# Side-chain substitutions in a minibinder against a Hamadaea acyl-CoA thioesterase

This site on an acyl-CoA thioesterase from Hamadaea mixes exposed strand backbone with nonpolar side chains, charged groups and polar loops. A binder has to cover the nonpolar parts while compensating any polar group that it takes out of water.

Target sequence: MTETLQYAGVIRQVVVHFDDLDPSAVVHNSRYALLLERAVSNWFSDHGYSFANGRPSSEDMVVGVREFAITYNVPIRGTGPIDVHFWIDKLGRSSAVYGFRFLSPDHTTVYAEGRRVMVKMDFATGVPVPWTEDGLALVEPLVRR

Starting 93-residue minibinder: MKEVLEVKKGGGSMDLRDRNGDVVFRLFVLKEADGRHMAFIQDKDIVEPVVSASNPDSITITAERLSPREFRVRFTVRKGDEEDEVEVVKRYR

This is the structural model for those sequences.
């Protein structure tokens, strides 16, 4: 019945704007990846990892998306705040598998959920590169235990 | 004083507040797509899972203030004739 802790992570608020909506006034399916990115980047920015100077502040930010998979449960209707819960399901040598879910502000409705696979790469060669020690330490609160 | 919320379908949440009325913890239950229900304690943006159960009949959240900065939080999972309980003491600054 009960299980050991499997998820950690954080919840960050993002705001749905008018330009995120389709003609039926619900969030367009293509906007979820962007909303997730806003939530994740805001968390990293609060921890000193940003593109504020027009370039990444850490080599660990030089990543590509290998996979983005999402299941849409309940439409997000209208503009306003929503919450994004995200965590890391698996942290590899050069990769991270993020899990995420989009929540109503009271956290009782799961609008959508899924996973995103990131791979750190050497930009010039395309070869996977290990995460830095500082990067691993930073994301520890996000890792599922 | 004791606060109780029974969550039977979908989700539910309960805010625990300090003496100024500011939320210090949020307790909540979510249903995942596979029928698993997860119970969490949120402290600011940090989310800590407490218990999960497959297709439970209910998860009851019970919270009781123990001291000026301390709550006892209990999650009671019921499924059929089975009942399981997880209790955590949470403190805030």
């Amino acid at each position: 019945m009960t299980e050991t802790l499997q998820y950690a992570g954080v919840i960050r608020q993002v705001v749905v704007h008018f330009d995120d909506l389709d003609p039926s006034a619900v969030v367009h399916n293509s906007r979820y990846a962007l909303l997730l990115e806003r939530a994740v980047s805001n968390w990293f920015s609060d921890h000193g990892y940003s593109f504020a100077n027009g370039r990444p502040s850490s080599e660990d930010m030089v990543v590509g998306v290998r996979e983005f998979a999402i299941t849409y449960n309940v439409p997000i209707r209208g503009t306003g705040p929503i919450d994004v819960h995200f965590w890391i399901d698996k942290l590899g040598r050069s990769s991270a598998v993020y899990g995420f879910r989009f929540l109503s502000p009271d956290h009782t409705t799961v609008y959508a959920e899924g996973r995103r696979v990131m791979v750190k790469m050497d930009f010039a060669t395309g070869v996977p590169v290990p995460w830095t020690e500082d990067g691993l330490a930073l994301v520890e609160p996000l890792v599922r235990r | 004083m004791k606060e109780v919320l029974e969550v039977k379908k979908g989700g539910g949440s309960m805010d625990l507040r300090d003496r100024n009325g500011d939320v210090v913890f949020r307790l909540f239950v979510l249903k995942e797509a596979d029928g698993r229900h997860m119970a969490f304690i949120q402290d600011k943006d940090i989310v800590e899972p407490v218990v999960s159960a497959s297709n439970p009949d209910s998860i009851t959240i019970t919270a009781e203030r123990l001291s000026p900065r301390e709550f006892r939080v209990r999650f009671t999972v019921r499924k059929g004739d089975e009942e399981d309980e997880v209790e955590v003491v949470k403190r805030y600054r």

All structures are computer models, and every effect on binding is predicted from them rather than measured. Each mutant is built on and compared with the reference, the best design so far. Substitutions are always in the binder.

## 1. Glu32Leu

Glu32, on binder strand 3, forms a salt bridge with target Arg101. The mutant ranks about level with the reference and is not retained. Leucine rests against the same arginine, so nonpolar contact may make up for the lost charge pair.

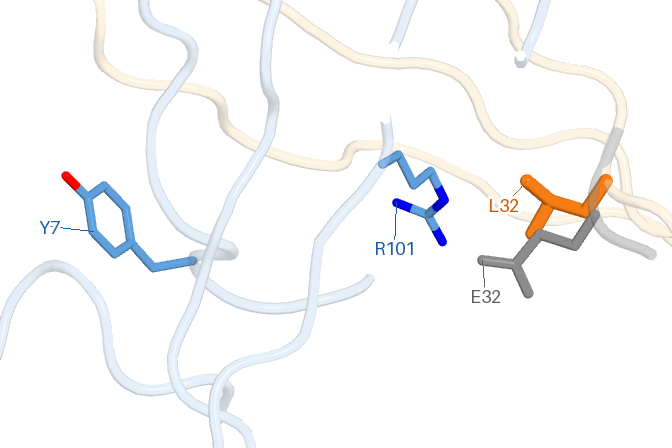
Glu32Leu, with the old side chain in gray, the new one in orange, and target Tyr7 and Arg101 in blue. Dashes in these pictures mark polar contacts in a single prediction; the discussion ignores those that don't recur across predictions.

## 2. Leu30Ile + Phe40Trp + Glu82Leu

Leu30, on strand 3, lies against target Arg101, Leu103 and Val110. Phe40, on strand 4, meets target His85, and Glu82, on strand 8, meets target Met1. The combination underperforms in silico and is dropped. The model gives no reliable placement for it. A branch nearer the backbone at position 30 or a larger ring at 40 could disturb the fit, but the effects cannot be separated.

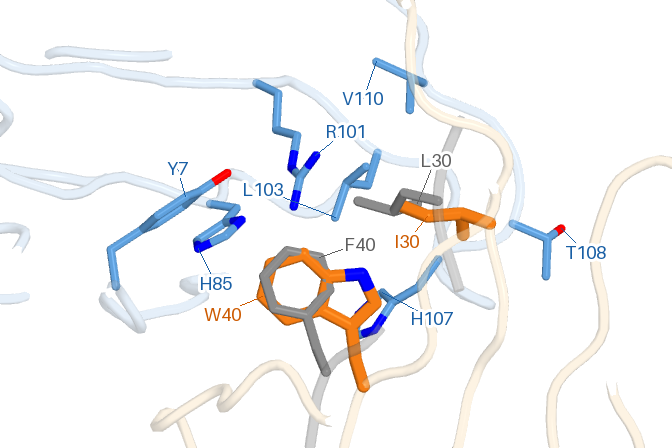
Leu30Ile and Phe40Trp with nearby target residues, including His85, Arg101, Leu103 and Val110.

## 3. Leu30Ile + Val47Trp

Leu30 contacts target Arg101, Leu103 and Val110. Val47, on strand 5, pairs its backbone with target Gly9 and nestles against target Val10, Ile11 and His85. This mutant ranks far worse, and the reference stands. Its bound arrangement is uncertain. Tryptophan is plausibly too bulky to let the backbones meet, although Leu30Ile may share responsibility.

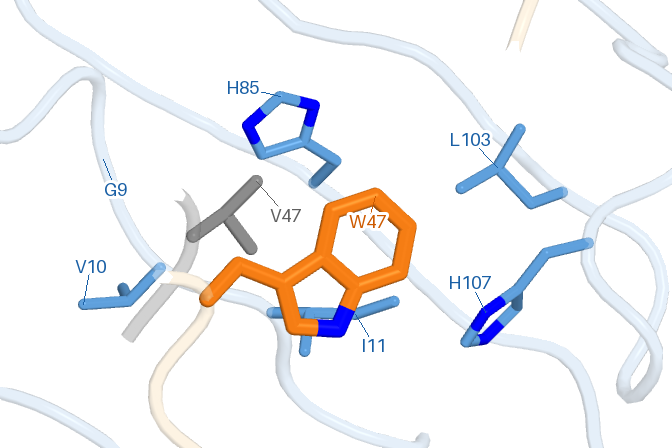
Val47Trp among target Gly9, Val10, Ile11 and His85.

## 4. Gly11Pro + Glu48Ala

Binder loop residue Gly11 only grazes target Thr108, and Glu48, on strand 5, has no persistent partner. The pair outperforms the reference in silico and replaces it. Pro11 sits against target Thr108, while Ala48 brushes target Gln6 and Ala8. Elsewhere, binder Phe40 gains contact with target Ala8, and binder Gln42 with target Ile11. Giving position 11 a side chain may help, though this mutant does not isolate it.

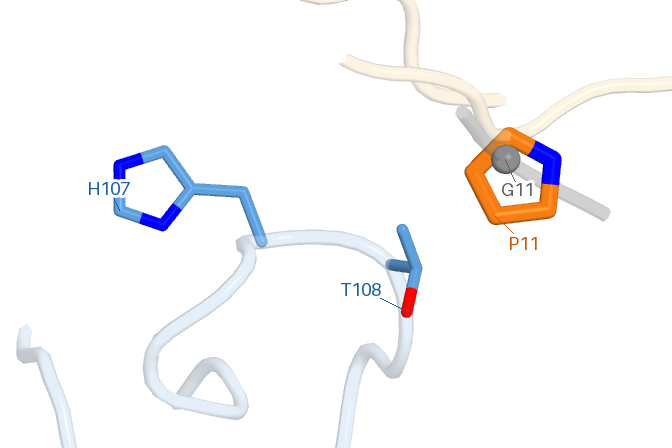
Gly11Pro beside target His107 and Thr108.

## 5. Val47Ile

Val47 now hydrogen-bonds to the backbone of target Ala8 and Gly9, and contacts these along with target Val10, Ile11 and His85. By the model, the mutant is far less likely to bind, and it is discarded. No dependable complex emerges. Isoleucine adds only a methylene group, which suggests very little spare room beside the paired strands.

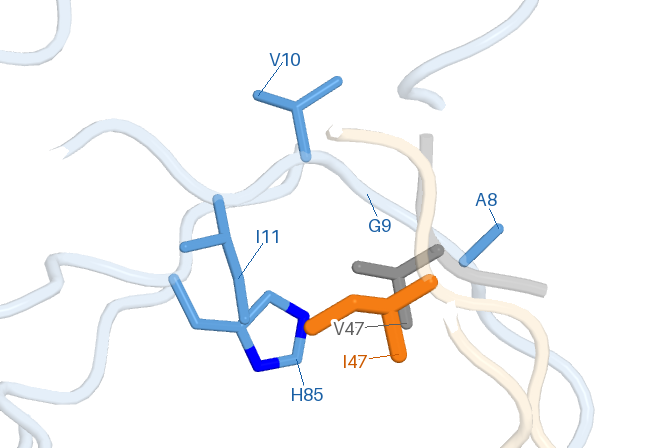
Val47Ile with target Ala8, Gly9, Val10, Ile11 and His85.

## 6. Asp45Asn

Asp45, in the loop before strand 5, forms a salt bridge with target Arg12, pairs its backbone with target Ile11 and leans on target Val10. The substitution ranks far worse and is rejected. The new contacts cannot be assigned with confidence. Asparagine keeps nearly the same shape without the negative charge, so loss of the salt bridge is the likely cause.

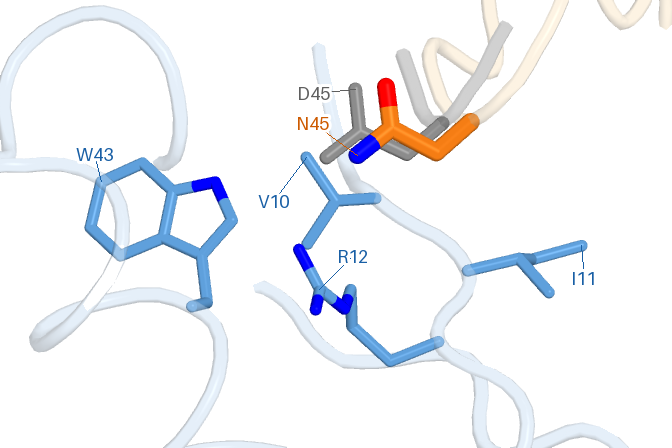
Asp45Asn near target Val10, Ile11, Arg12 and Trp43.

## 7. Asp45Arg

The same aspartate, the partner of target Arg12, becomes arginine. The mutant underperforms heavily in silico, so Asp45 stays. Although the model settles on no clear geometry, a long, positive side chain would be expected to repel target Arg12.

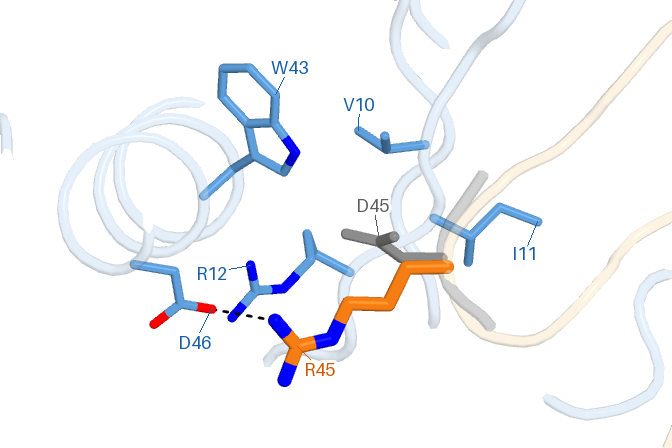
Asp45Arg near target Val10, Ile11, Arg12, Trp43 and Asp46.

## 8. Met38Glu + Pro49Glu + Phe71Trp

Met38, on strand 4, lightly touches target Leu5 and Arg144. Pro49, on strand 5, lies along target Leu5 to Ala8, and Phe71, on strand 7, makes no lasting target contact. The mutant ranks far better, and all three substitutions are carried forward.

Glu38 forms salt bridges with target Arg101 and Arg144. Glu49 also pairs with Arg144 and gains a backbone hydrogen bond to target Gln6, while Trp71 still has no regular partner. Binder Val88 now meets target Leu5. Proline lacks a backbone NH, so replacing it plausibly extends the strand pairing. The share owed to each substitution, and whether the new charges matter, cannot be read from this mutant alone.

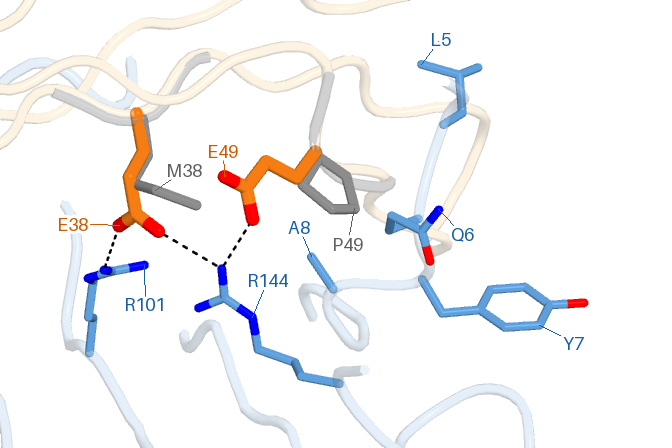
Pro49Glu and Met38Glu with target Leu5 to Ala8, Arg101 and Arg144.

## 9. Leu30Ala + Asp45Gly + Val88Ser

Leu30 covers target Arg101 and Leu103, Asp45 pairs with target Arg12, and Val88, on strand 8, touches target Leu5. Binding becomes far less likely, by the model, and the reference is unchanged. The complex is too uncertain to interpret. Removing the carboxylate at 45 could be enough, as Asp45Asn suggests, but the smaller residues at 30 and 88 also give up nonpolar surface.

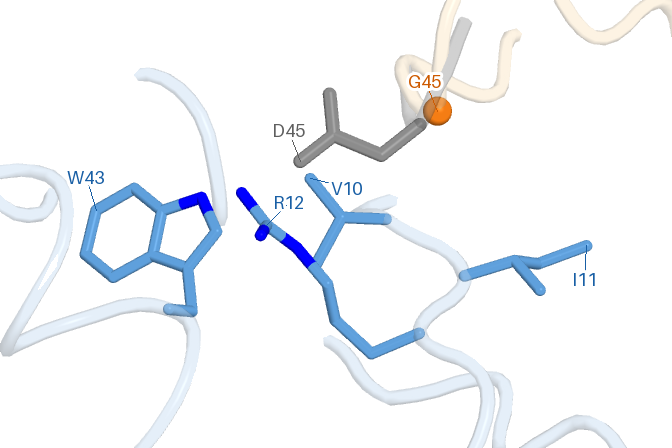
Asp45Gly alongside target Val10, Ile11, Arg12 and Trp43.

## 10. Val47Tyr

Val47 occupies the space between target His85 and the target strand from Ala8 to Ile11. With tyrosine there, the design ranks far worse and is set aside. It has no well-defined docking. As with isoleucine and tryptophan, excess volume probably keeps the backbones apart.

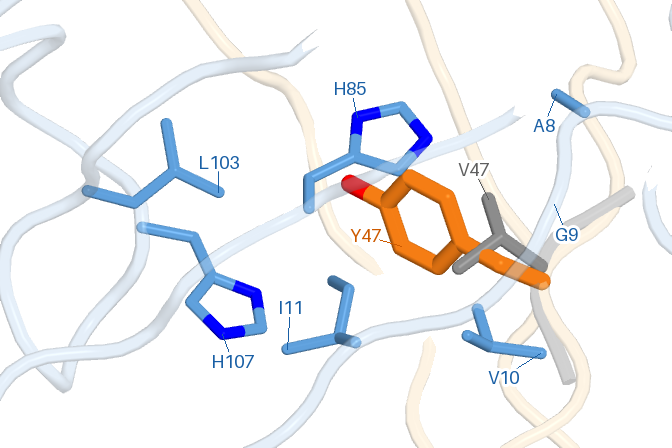
Val47Tyr with target Ala8 to Ile11, His85, Leu103 and His107.

## 11. Gly12Ser + Glu38Lys + Glu49Ala

Gly12, on strand 2, has no stable target contact. Glu38 pairs with target Arg101 and Arg144, and Glu49 with Arg144 and the target Gln6 backbone. The mutant performs about equally in silico, so the reference keeps its glutamates.

Ser12 skims target Thr108. The salt bridges from 38 and 49 vanish, and Lys38 places a positive charge near target Arg144, yet Ala49 preserves the backbone bond to Gln6. This suggests that the gain in mutant 8 owes more to removing proline than to charge pairing, although neither is tested alone.

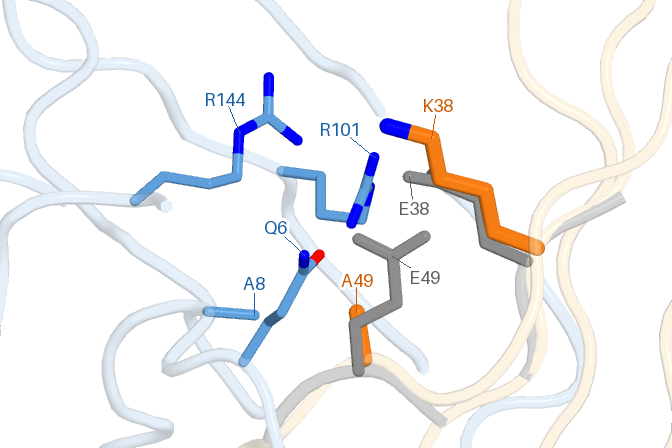
Glu49Ala and Glu38Lys near target Gln6, Ala8, Arg101 and Arg144.

## 12. Gln42Leu + Val47Leu

Gln42, on strand 4, touches target Ile11, while Val47 fits against target Ala8 to Ile11 and His85. The pair ranks worse and is not kept. Leu42 still meets Ile11, and Leu47 retains the backbone bonds but loses close packing with target Gly9 and Val10. Leucine branches farther from the backbone and may be accommodated only imperfectly. Loss of the amide at 42 could also contribute.

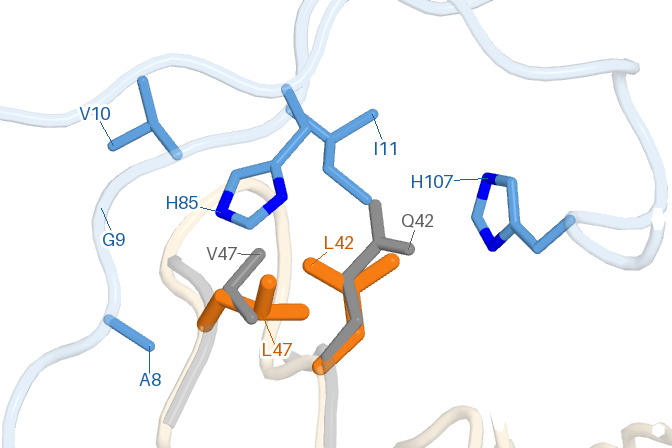
Val47Leu and Gln42Leu with target Ala8 to Ile11, His85 and His107.

## 13. Ala48Glu

Ala48, now touching target Leu5, reverts to its starting identity. The modelled likelihood of binding is essentially unchanged, and alanine stays. Glutamate maintains the Leu5 contact. This tolerance points to Gly11Pro as the more likely source of the gain in mutant 4, though the background has since changed.

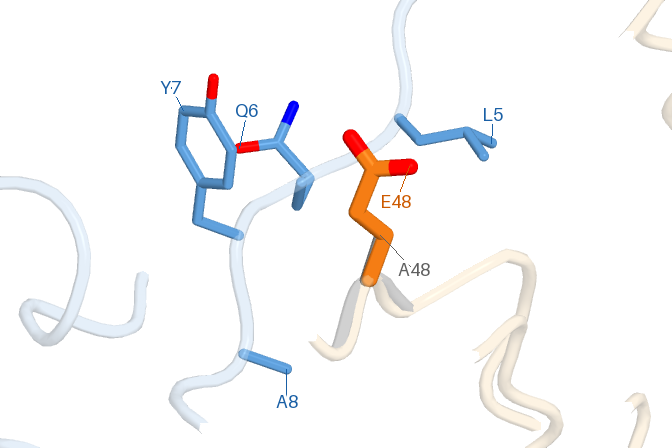
Ala48Glu beside target Leu5, Gln6, Tyr7 and Ala8.

## 14. Ala48Glu + Val50Ile

Ala48 and Val50, both on strand 5, rest against target Leu5. This combination underperforms in silico and is dropped. Glu48 makes only glancing contacts, Ile50 has no consistent partner, and binder Val88 loses target Leu5. Because Ala48Glu alone is neutral, the larger residue at 50 probably disrupts this nonpolar cluster, by itself or together with Glu48.

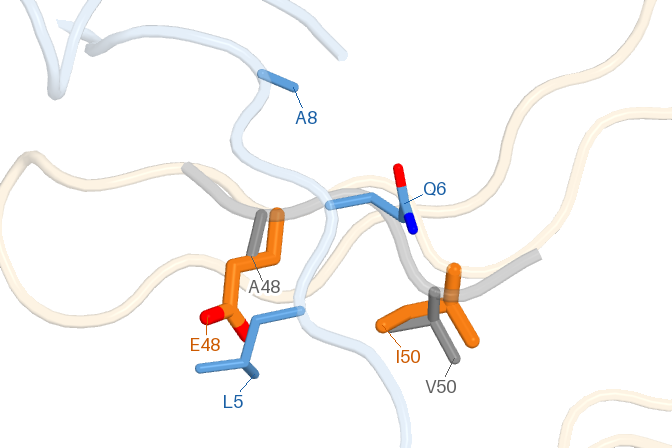
Ala48Glu and Val50Ile near target Leu5, Gln6 and Ala8.

## 15. Ala33Lys

Ala33, in the loop after strand 3, has no sustained contact with the target. The lysine mutant is more likely to bind, by the model, and becomes the reference. Lys33 just reaches target Thr71 and Asn73, and binder Leu30 regains target Val110. A long polar side chain may suit this edge of the site, but such faint contacts explain the result only partly.

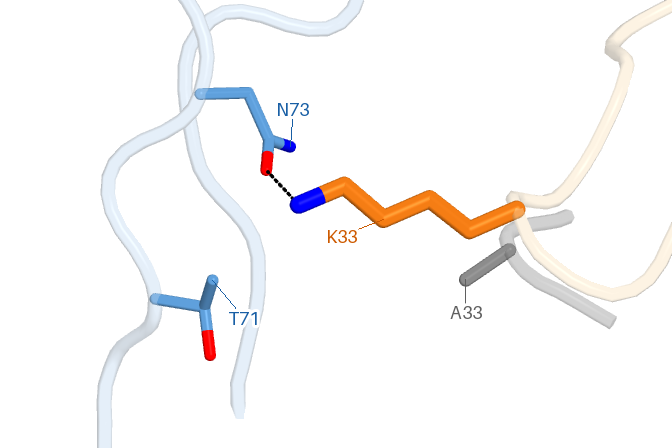
Ala33Lys with target Thr71 and Asn73.

## 16. Pro11Asn

Pro11 lies against target Thr108. Asparagine ranks better here and is carried forward. Asn11 keeps that contact and adds a hydrogen bond to the Thr108 backbone, which proline cannot donate. The bond plausibly outweighs the contacts lost between binder Leu30 and target Leu103 and between binder Ile46 and target Tyr7.

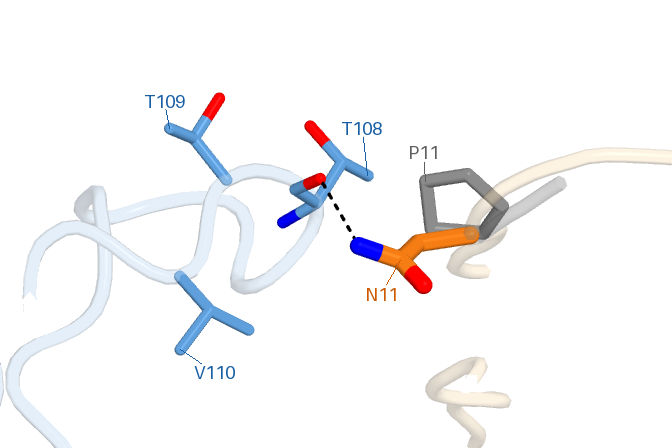
Pro11Asn beside target Thr108, Thr109 and Val110.

## 17. Gly12Ser + Phe40Leu + Gln42Tyr

Gly12 grazes target Thr108, Phe40 covers target Ala8 and His85, and Gln42 meets target Ile11. The mutant ranks worse, leaving the reference in place. Ser12 remains marginal, Leu40 only brushes target Ala8 and Arg101, and Tyr42 contacts target Ile11 and His107. Binder Phe28 loses target Ile11, and binder Asp45 loses its packing with target Val10 and Arg12. Removing the ring at 40 may leave a gap, and adding one at 42 may displace neighbours, but neither effect is isolated.

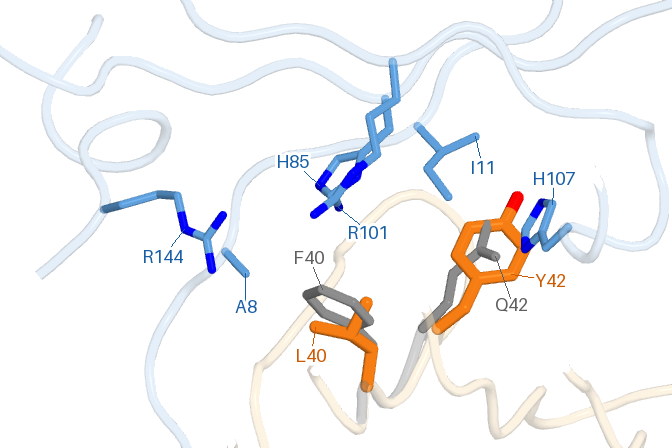
Phe40Leu and Gln42Tyr with target Ala8, Ile11, His85, Arg101 and His107.

## Final design and preferences of the site

The best design is mutant 16, which ranks far better than the start and has a confidently predicted interface. It carries Gly11Asn + Ala33Lys + Met38Glu + Glu48Ala + Pro49Glu + Phe71Trp.

Final sequence: MKEVLEVKKGNGSMDLRDRNGDVVFRLFVLKEKDGRHEAFIQDKDIVAEVVSASNPDSITITAERLSPREWRVRFTVRKGDEEDEVEVVKRYR

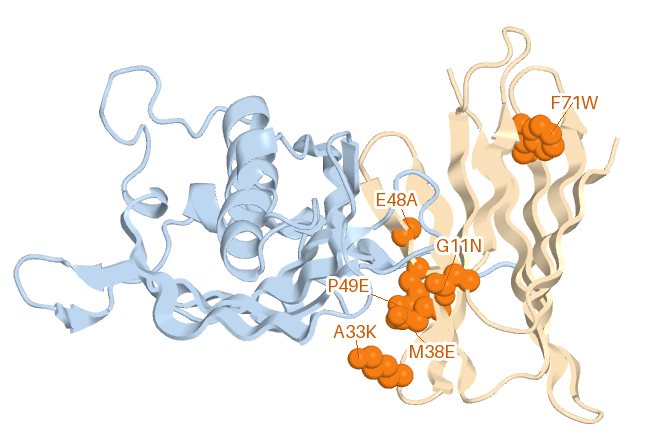
The final complex, with the target in pale blue, the binder in pale orange and side chains that differ from the start as orange spheres.

The predictions favor a binder that pairs its backbone with the target strand from Gln6 to Ile11, through binder positions 45, 47 and 49. The clearest preferences are aspartate at 45, opposite target Arg12, and a compact valine at 47. Position 49 appears to need a free backbone NH more than a particular side chain.

Around this core, the favored design keeps nonpolar Leu30 against target Arg101 and Val110, aromatic Phe40 against target Ala8 and His85, and Val50 and Val88 against target Leu5, although the evidence for these comes from combined substitutions. At the rim, the model prefers hydrogen-bond donors: Asn11 bonds to target Thr108, and in the final complex Lys33 bonds to target Asn73. Binder Ser13 and Arg26 bond to the target backbone at Asp106 and Pro105, respectively, but are untested.

Negative charges at binder positions 32, 38 and 49 appear replaceable despite their salt bridges. The changes to avoid, by these predictions, are removing or reversing the charge at 45, enlarging 47 and probably 50, and interrupting the paired strand with proline.